# Design review: a minibinder against Bacteroidota sigma70

Target, from the Bacteroidota RNA polymerase sigma70 factor: MEKEFVQIISQNQGIIHKVCSIYCDSEEDRRDLFQEILAQLWKSFPSFRSESKFSTWMYRVALNTAITSFKKNKRQPDKSGLGIENFQLAVEEYDHETEEQIKLLYKAIANLSGIEKSIVLLYLENKKYEEIAEITGITQNYVRVKMNRIKAKLKKYMNI

Starting binder, 64 residues: MSELEREYREVKRAYRRNPDRPEYFRLYTQAQDSLPGAELLGYSEEKKRFIARYFRRRLRALQR

Predicted structure:
């Protein structure tokens, strides 16, 4: 049980890191949220086991935990988005422009509300609106309305 | 299969071989988001190709 859990987390921790990067500004806060998400995943692991996709279960637990932390209203978005560190890249004109566009998308997502962050993150994970609704606990119609507004907000922030 | 989808799959494979390395995780996350992100933001096919080639070059740089 414990060994199986550690193995699954090691192979899938990217989901947890992605959520922590969007909801937390500082490295300390990201570590704290990461540990809290792990604790909640461990607590729910016995009842989850083999019943659904790991990604659906992990996202449900991680996002619910992160939204609760975000509602405490002490978190600021990471200015660089998903906590992307310095990466040495040969400077080429089109690579530079593309890199800045990618960074700008994450900055735009970081400025969304907690529920909006969850919705767009799940959309980027190729979740259908029905599954987004199930994970977030809102209606599918609300997801559809929010996605349209999120799209407009992102384009405005990115000047596109 | 689009060029961007092809490059995403190559980055995903590299990440899966190196799951504990943060530089592969970051590149995988960016590539994973770029497919649906391009559709969400209405990017042209030309812009999608530039993005695909960016990921190819970034991946090659990590593997050197």
């Amino acid at each position: 049980m414990e060994k199986e859990f550690v193995q699954i987390i090691s192979q899938n921790q990217g989901i947890i890191h992605k959520v922590c990067s969007i909801y937390c500004d500082s490295e300390e806060d990201r570590r704290d949220l990461f540990q809290e998400i792990l604790a909640q995943l461990w607590k729910s692991f016995p009842s989850f086991r083999s019943e659904s996709k790991f990604s659906t279960w992990m996202y449900r637990v991680a996002l619910n935990t992160a939204i609760t932390s975000f509602k405490k209203n002490k978190r600021q978005p990471d200015k660089s988005g998903l906590g992307i560190e310095n990466f040495q890249l040969a400077v080429e004109e089109y690579d530079h422009e593309t890199e800045e566009q990618i960074k700008l998308l994450y900055k735009a997502i970081a400025n969304l509300s907690g529920i909006e962050k969850s919705i767009v993150l799940l959309y980027l994970e190729n979740k259908k609106y029905e599954e987004i609704a199930e994970i977030t606990g809102i209606t599918q119609n609300y997801v559809r309305v929010k996605m349209n507004r999120i799209k407009a907000k992102l384009k405005k922030y990115m000047n596109i | 299969m689009s060029e961007l989808e092809r490059e995403y799959r190559e980055v995903k494979r590299a990440y899966r071989r190196n799951p504990d390395r943060p530089e592969y995780f970051r590149l995988y996350t960016q590539a994973q988001d770029s497919l649906p992100g391009a559709e969400l933001l209405g990017y042209s096919e030309e812009k999608k190709r530039f993005i695909a080639r960016y990921f190819r070059r970034r991946l090659r740089a990590l593997q050197r």

The site is mostly helical. Binder helix 2 runs from target H17 and K18, past Y106 and L124, to Y123, M158 and I160. Binder helix 3 lies along the target's acidic stretch from Y94 to I102. Every structure and every effect on binding described here is predicted by computation, not measured. Each variant is built on and compared with the working design, the best so far.

## The middle of helix 2 and its neighbors

The first variant is D33L/Y54A. Binder D33 forms a salt bridge with target K18 and a hydrogen bond with Y106, while binder Y54 rests on target D95, T98, E99 and I102. The variant ranks lower and cannot be placed reliably on the target. Losing the charge pair, the ring or both may be responsible.

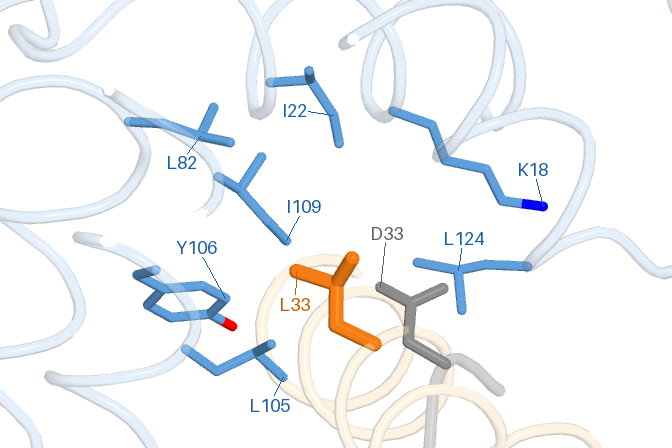
D33L beside target K18, Y106 and L124, with the old side chain gray, the new one orange and target residues blue. Here and below, any dashes link polar atoms that lie close in one sampled model; the text goes by what most predictions agree on, which may be fewer bonds.

D33N/E39V changes the same aspartate and a glutamate that grazes target Y123. The modelled interface deteriorates, again with no dependable pose. Asparagine keeps aspartate's shape, so the missing charge is a plausible cause, though the valine may contribute.

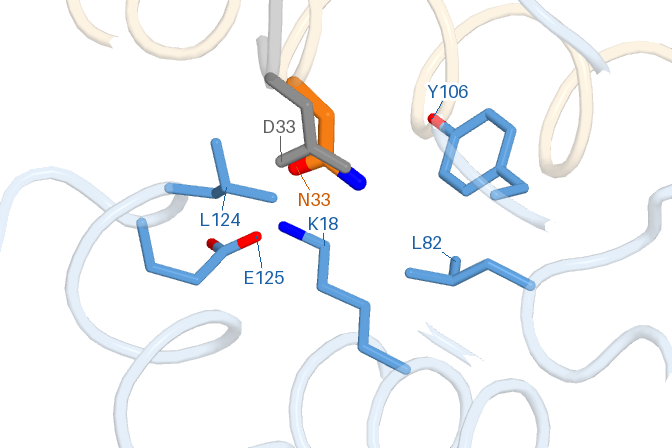
D33N among target K18, Y106, L124 and E125.

## The edges of the site

In Y43M/F50R, both old rings make only glancing contact, Y43 with target Q101, M158 and I160, and F50 with target T98. The pair is predicted to improve binding and enters the working design. Binder R50 forms salt bridges with target D95 and E97, binder R57 gives up its bridge to D95, and binder M43 brushes target Q101. Shedding poorly buried rings may help, as may a cation beside the acidic stretch, but neither swap is tested alone.

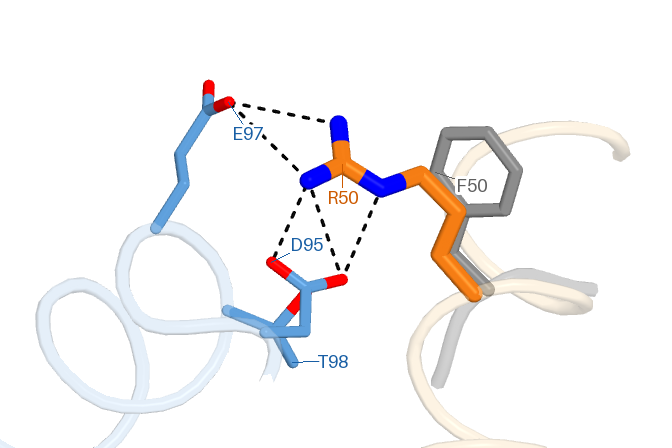
F50R with target D95, E97 and T98.

F25R/R57A replaces a ring lying on target G14, H17 and K18, and an arginine now paired with target E93. The calculation strongly favors it, and both swaps carry forward. Binder R25 touches only target H17, and binder A57 meets target Y94. These modest contacts do not explain so large a gain.

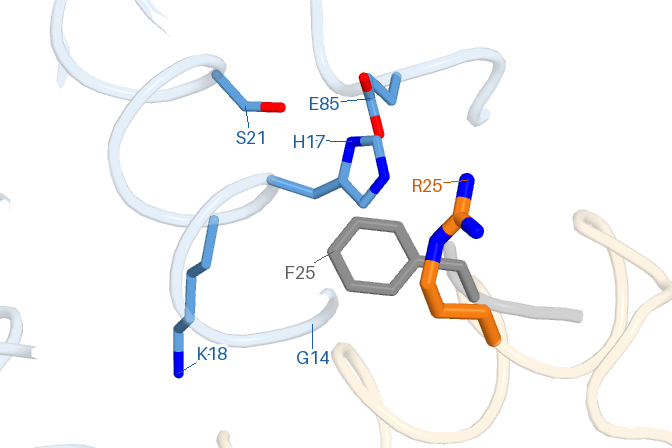
F25R near target G14, H17 and K18.

R26Y/R50K alters two binder arginines, one against target E85 and the other bridging D95 and E97. The ranking is essentially unchanged, so the working design stays. Binder Y26 meets target I84, while K50 only skims target D95 and T98. Either the salt bridges matter little or new packing offsets their loss.

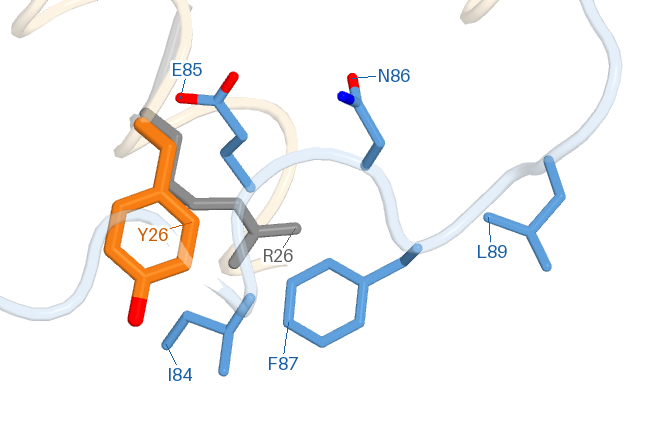
R26Y alongside target I84, E85, N86 and F87.

## The contact faces of helices 2 and 3

L40E/Y54R puts charges in place of a leucine against target Y123 and K151 and a tyrosine against target Y94, T98, E99 and I102. It is expected to reduce affinity sharply, and no reliable pose emerges. Despite opposite charges nearby, one or both positions probably need nonpolar surface.

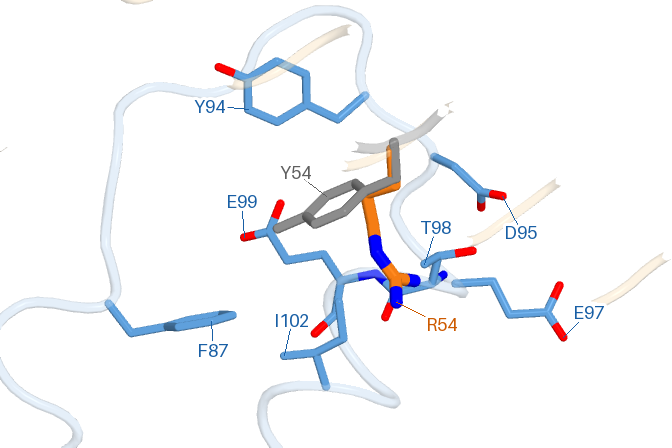
Y54R, overlaid on the earlier design's pose, with target Y94, T98, E99 and I102.

Q32R/F55W enlarges two binder residues: Q32 hydrogen-bonds to target E125, and F55 leans on target I102. This variant ranks far lower and has no trustworthy placement. Crowding is possible, but there are no contacts to confirm it.

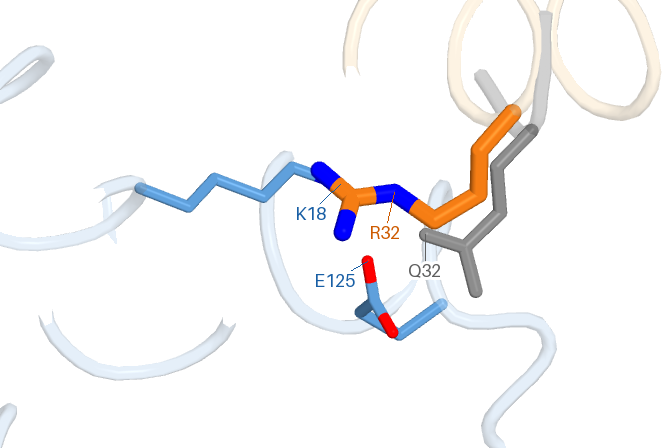
Q32R, overlaid on the earlier design's pose, with target K18 and E125.

Y54H/R58L changes the tyrosine spanning target Y94 to I102 and an arginine that also touches Y94. It is heavily disfavored by the calculation. The binder sits differently, with H54 bonding to target E125 and L58 against target L105, V120, Y123 and L124. The move suggests that helix 3 has lost its hold on the original patch.

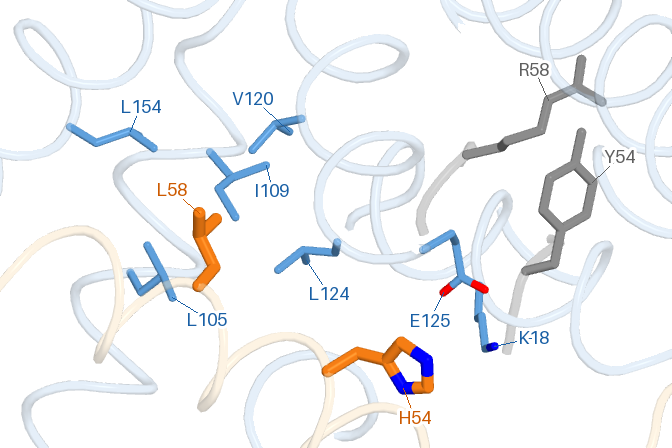
Y54H/R58L near target L105, V120, L124 and E125, with the old binder overlaid on the new pose.

## Along helix 2

T29Y swaps a threonine that lies against target K18. Predicted binding stays level, and the swap is not kept. The tyrosine retains that contact and hydrogen-bonds to the backbone of target G14. There seems to be room here, but the added bond may only replace one to water.

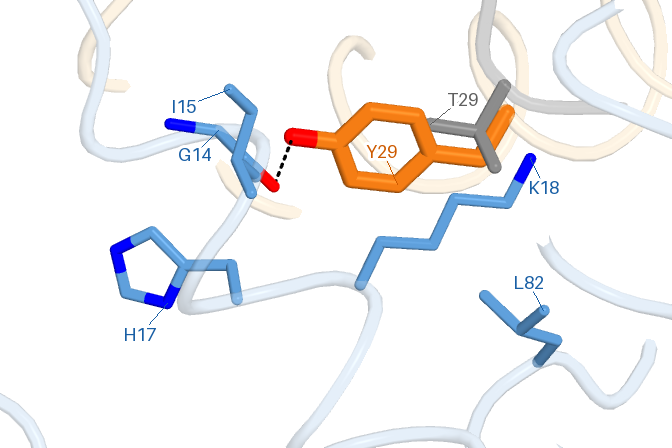
T29Y beside target G14, H17 and K18.

P36R replaces a proline resting on target L124. The modelled interface improves, and R36 joins the working design. The arginine lies along target Y123, L124 and N126, hydrogen-bonding to the Y123 backbone and to N126. Elsewhere, binder L40 gains target M147, L41 gains target K155, and Y54 bonds to target E99. Arginine's reach and polar tip likely help, and removing a proline may also steady the helix.

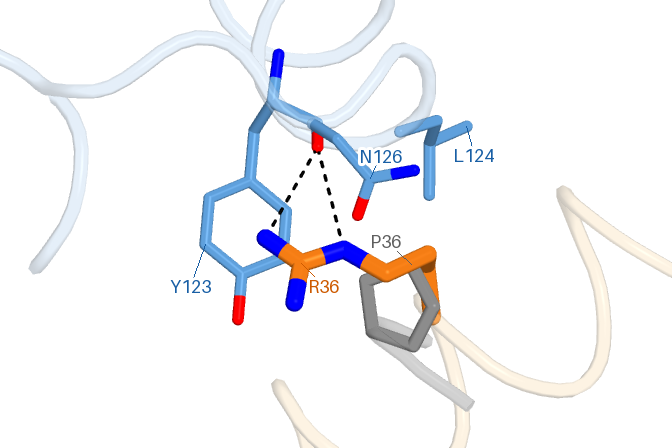
P36R with target Y123, L124 and N126.

In R26G/L41E, the old arginine scarcely reaches target N86, while the leucine nestles among target L154, K155, M158 and I160. The pair is predicted to impair binding severely. The binder shifts, neither new residue holds a contact, and binder R25, T29 and Q30 lose packing. A carboxylate in a largely hydrophobic patch is the likelier cause, although glycine may also loosen the helix.

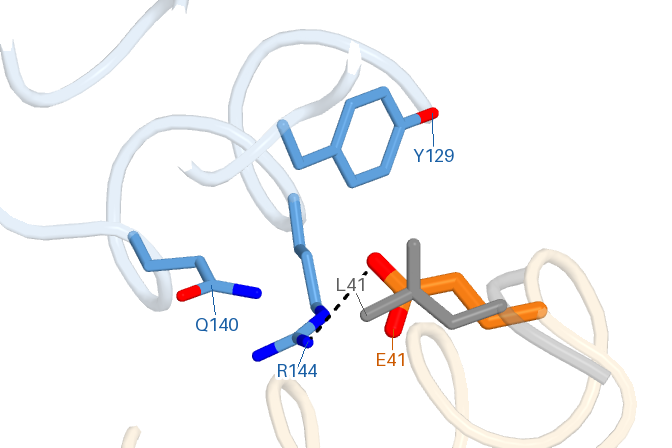
L41E with target Y129, Q140 and R144, the old binder overlaid on the new pose.

R25M/R26M removes the charges from binder R25, on target H17, and R26, at the fringe of target N86. It ranks lower. Binder M25 touches target G14 and H17, while M26 finds no lasting partner. The contacts offer little explanation, though this end of the helix may prefer some polar character.

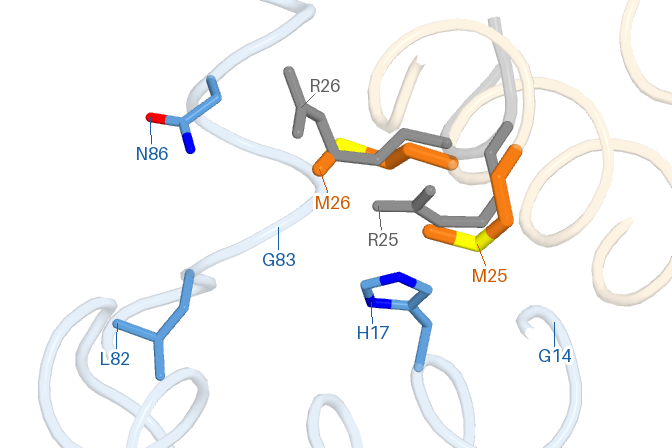
R25M/R26M near target G14, H17 and N86.

R25Q/D33L changes the arginine on target H17 and the aspartate that links target K18 and Y106. Affinity is expected to fall. Binder Q25 still meets H17, but L33 trades the polar bonds for packing against target L82 and L124, and binder R36 loses target Y123. As with the earlier D33 variants, the lost salt bridge is a likely cost.

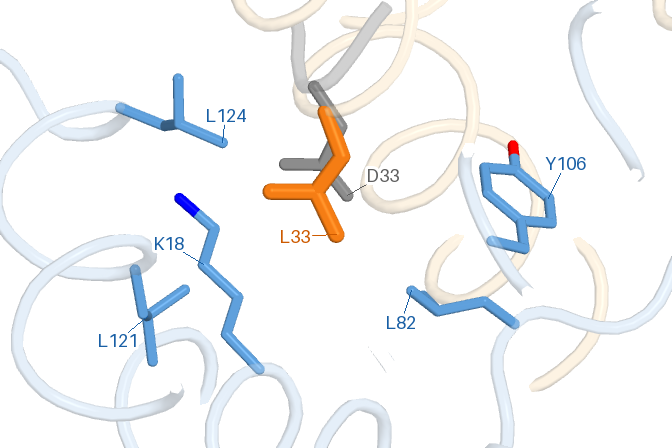
D33L among target K18, L82, Y106 and L124.

## The patches around target M158, I102 and Y123

L41T/Y54G shrinks the leucine in the target's L154 to I160 patch and removes the ring covering target Y94, T98, E99 and I102. The calculation disfavors it. Binder T41 keeps only target I160, and G54 hardly reaches target D95 and T98. Reduced burial at one or both patches probably accounts for the decline.

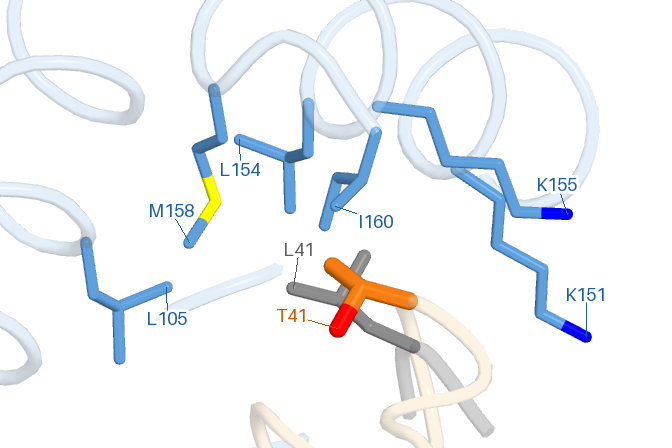
L41T facing target L154, K155, M158 and I160.

R26L/Q30L places leucines where binder R26 grazes target N86 and Q30 lies against target F87 and Y106. The modelled interface deteriorates. Binder L26 has no stable contact, L30 keeps only target Y106, and Y54 loses its bond to target E99. Glutamine may fit this spot better than a branched side chain, but its role is not isolated.

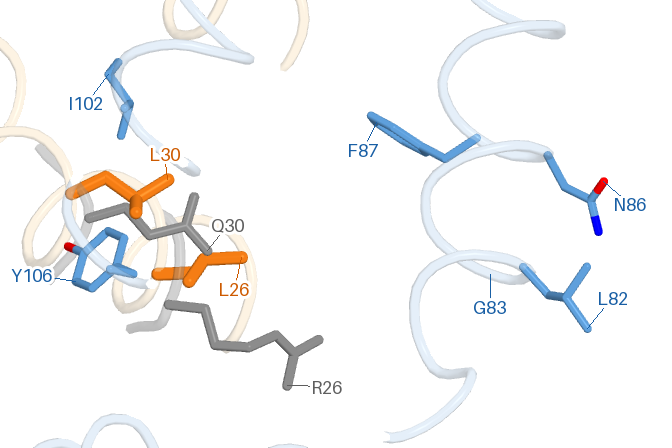
R26L/Q30L near target N86, F87 and Y106.

E39A/Y54F trims a glutamate at the edge of target Y123 and removes the tyrosine hydroxyl, where Y54 bonds to target E99. Expected affinity is about the same, and the working design is retained. Binder A39 makes no regular contact, while F54 keeps all the ring's packing without the hydrogen bond. The ring therefore seems to matter more than the hydroxyl.

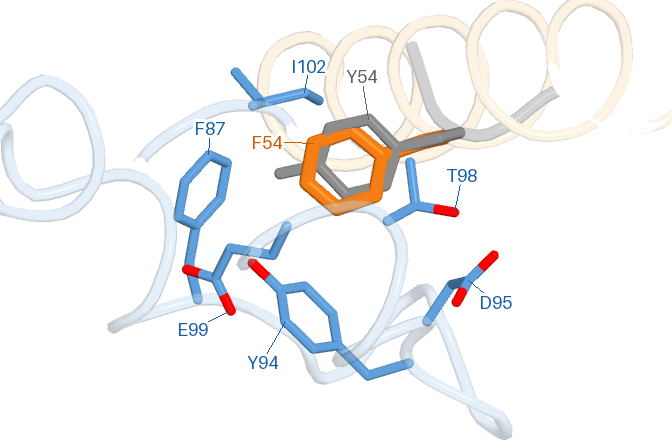
Y54F against target Y94, T98, E99 and I102.

T29M/L40W enlarges the threonine on target K18 and the leucine on target Y123, M147 and K151. It ranks level with the working design and is not adopted. Binder M29 stays on K18, and W40 adds target V120, I150 and L154, while binder L41 exchanges target M158 for K151. The patch apparently accepts a larger hydrophobic group without an evident benefit.

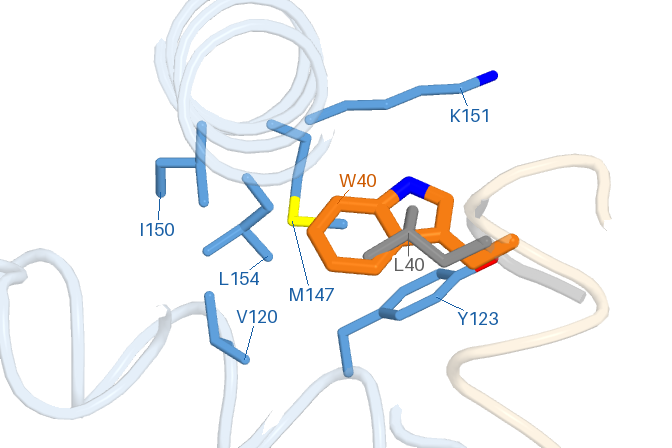
L40W among target V120, Y123, M147, I150, K151 and L154.

## The whole interface

The best design carries F25R/P36R/Y43M/F50R/R57A. It ranks far above the start, and its interface is predicted with confidence.

Final sequence: MSELEREYREVKRAYRRNPDRPEYRRLYTQAQDSLRGAELLGMSEEKKRRIARYFRARLRALQR

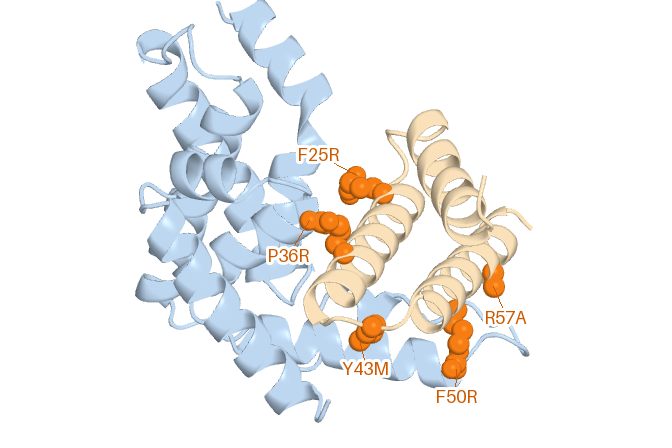
The final complex, with the target pale blue, the binder pale orange and side chains that differ from the start as orange spheres.

The predictions favor a polar center flanked by hydrophobic packing. At the center, they prefer aspartate at binder position 33, facing target K18 and Y106, and arginine at 36, reaching target Y123 and N126. Only P36R is a gain traced to a single swap; most other preferences are inferred from pairs.

For packing, they favor leucine at binder position 41, leucine or tryptophan at 40, and tyrosine or phenylalanine at 54. Binder Q30, Q32 and F55 are best left alone. At the edges, R25 with A57 and M43 with R50 are favored as pairs, while binder positions 29 and 39 show some latitude.

The calculations argue against neutralizing binder D33, placing acids at 40 or 41, shrinking L41, or replacing the ring at 54 with a small, charged or more polar side chain.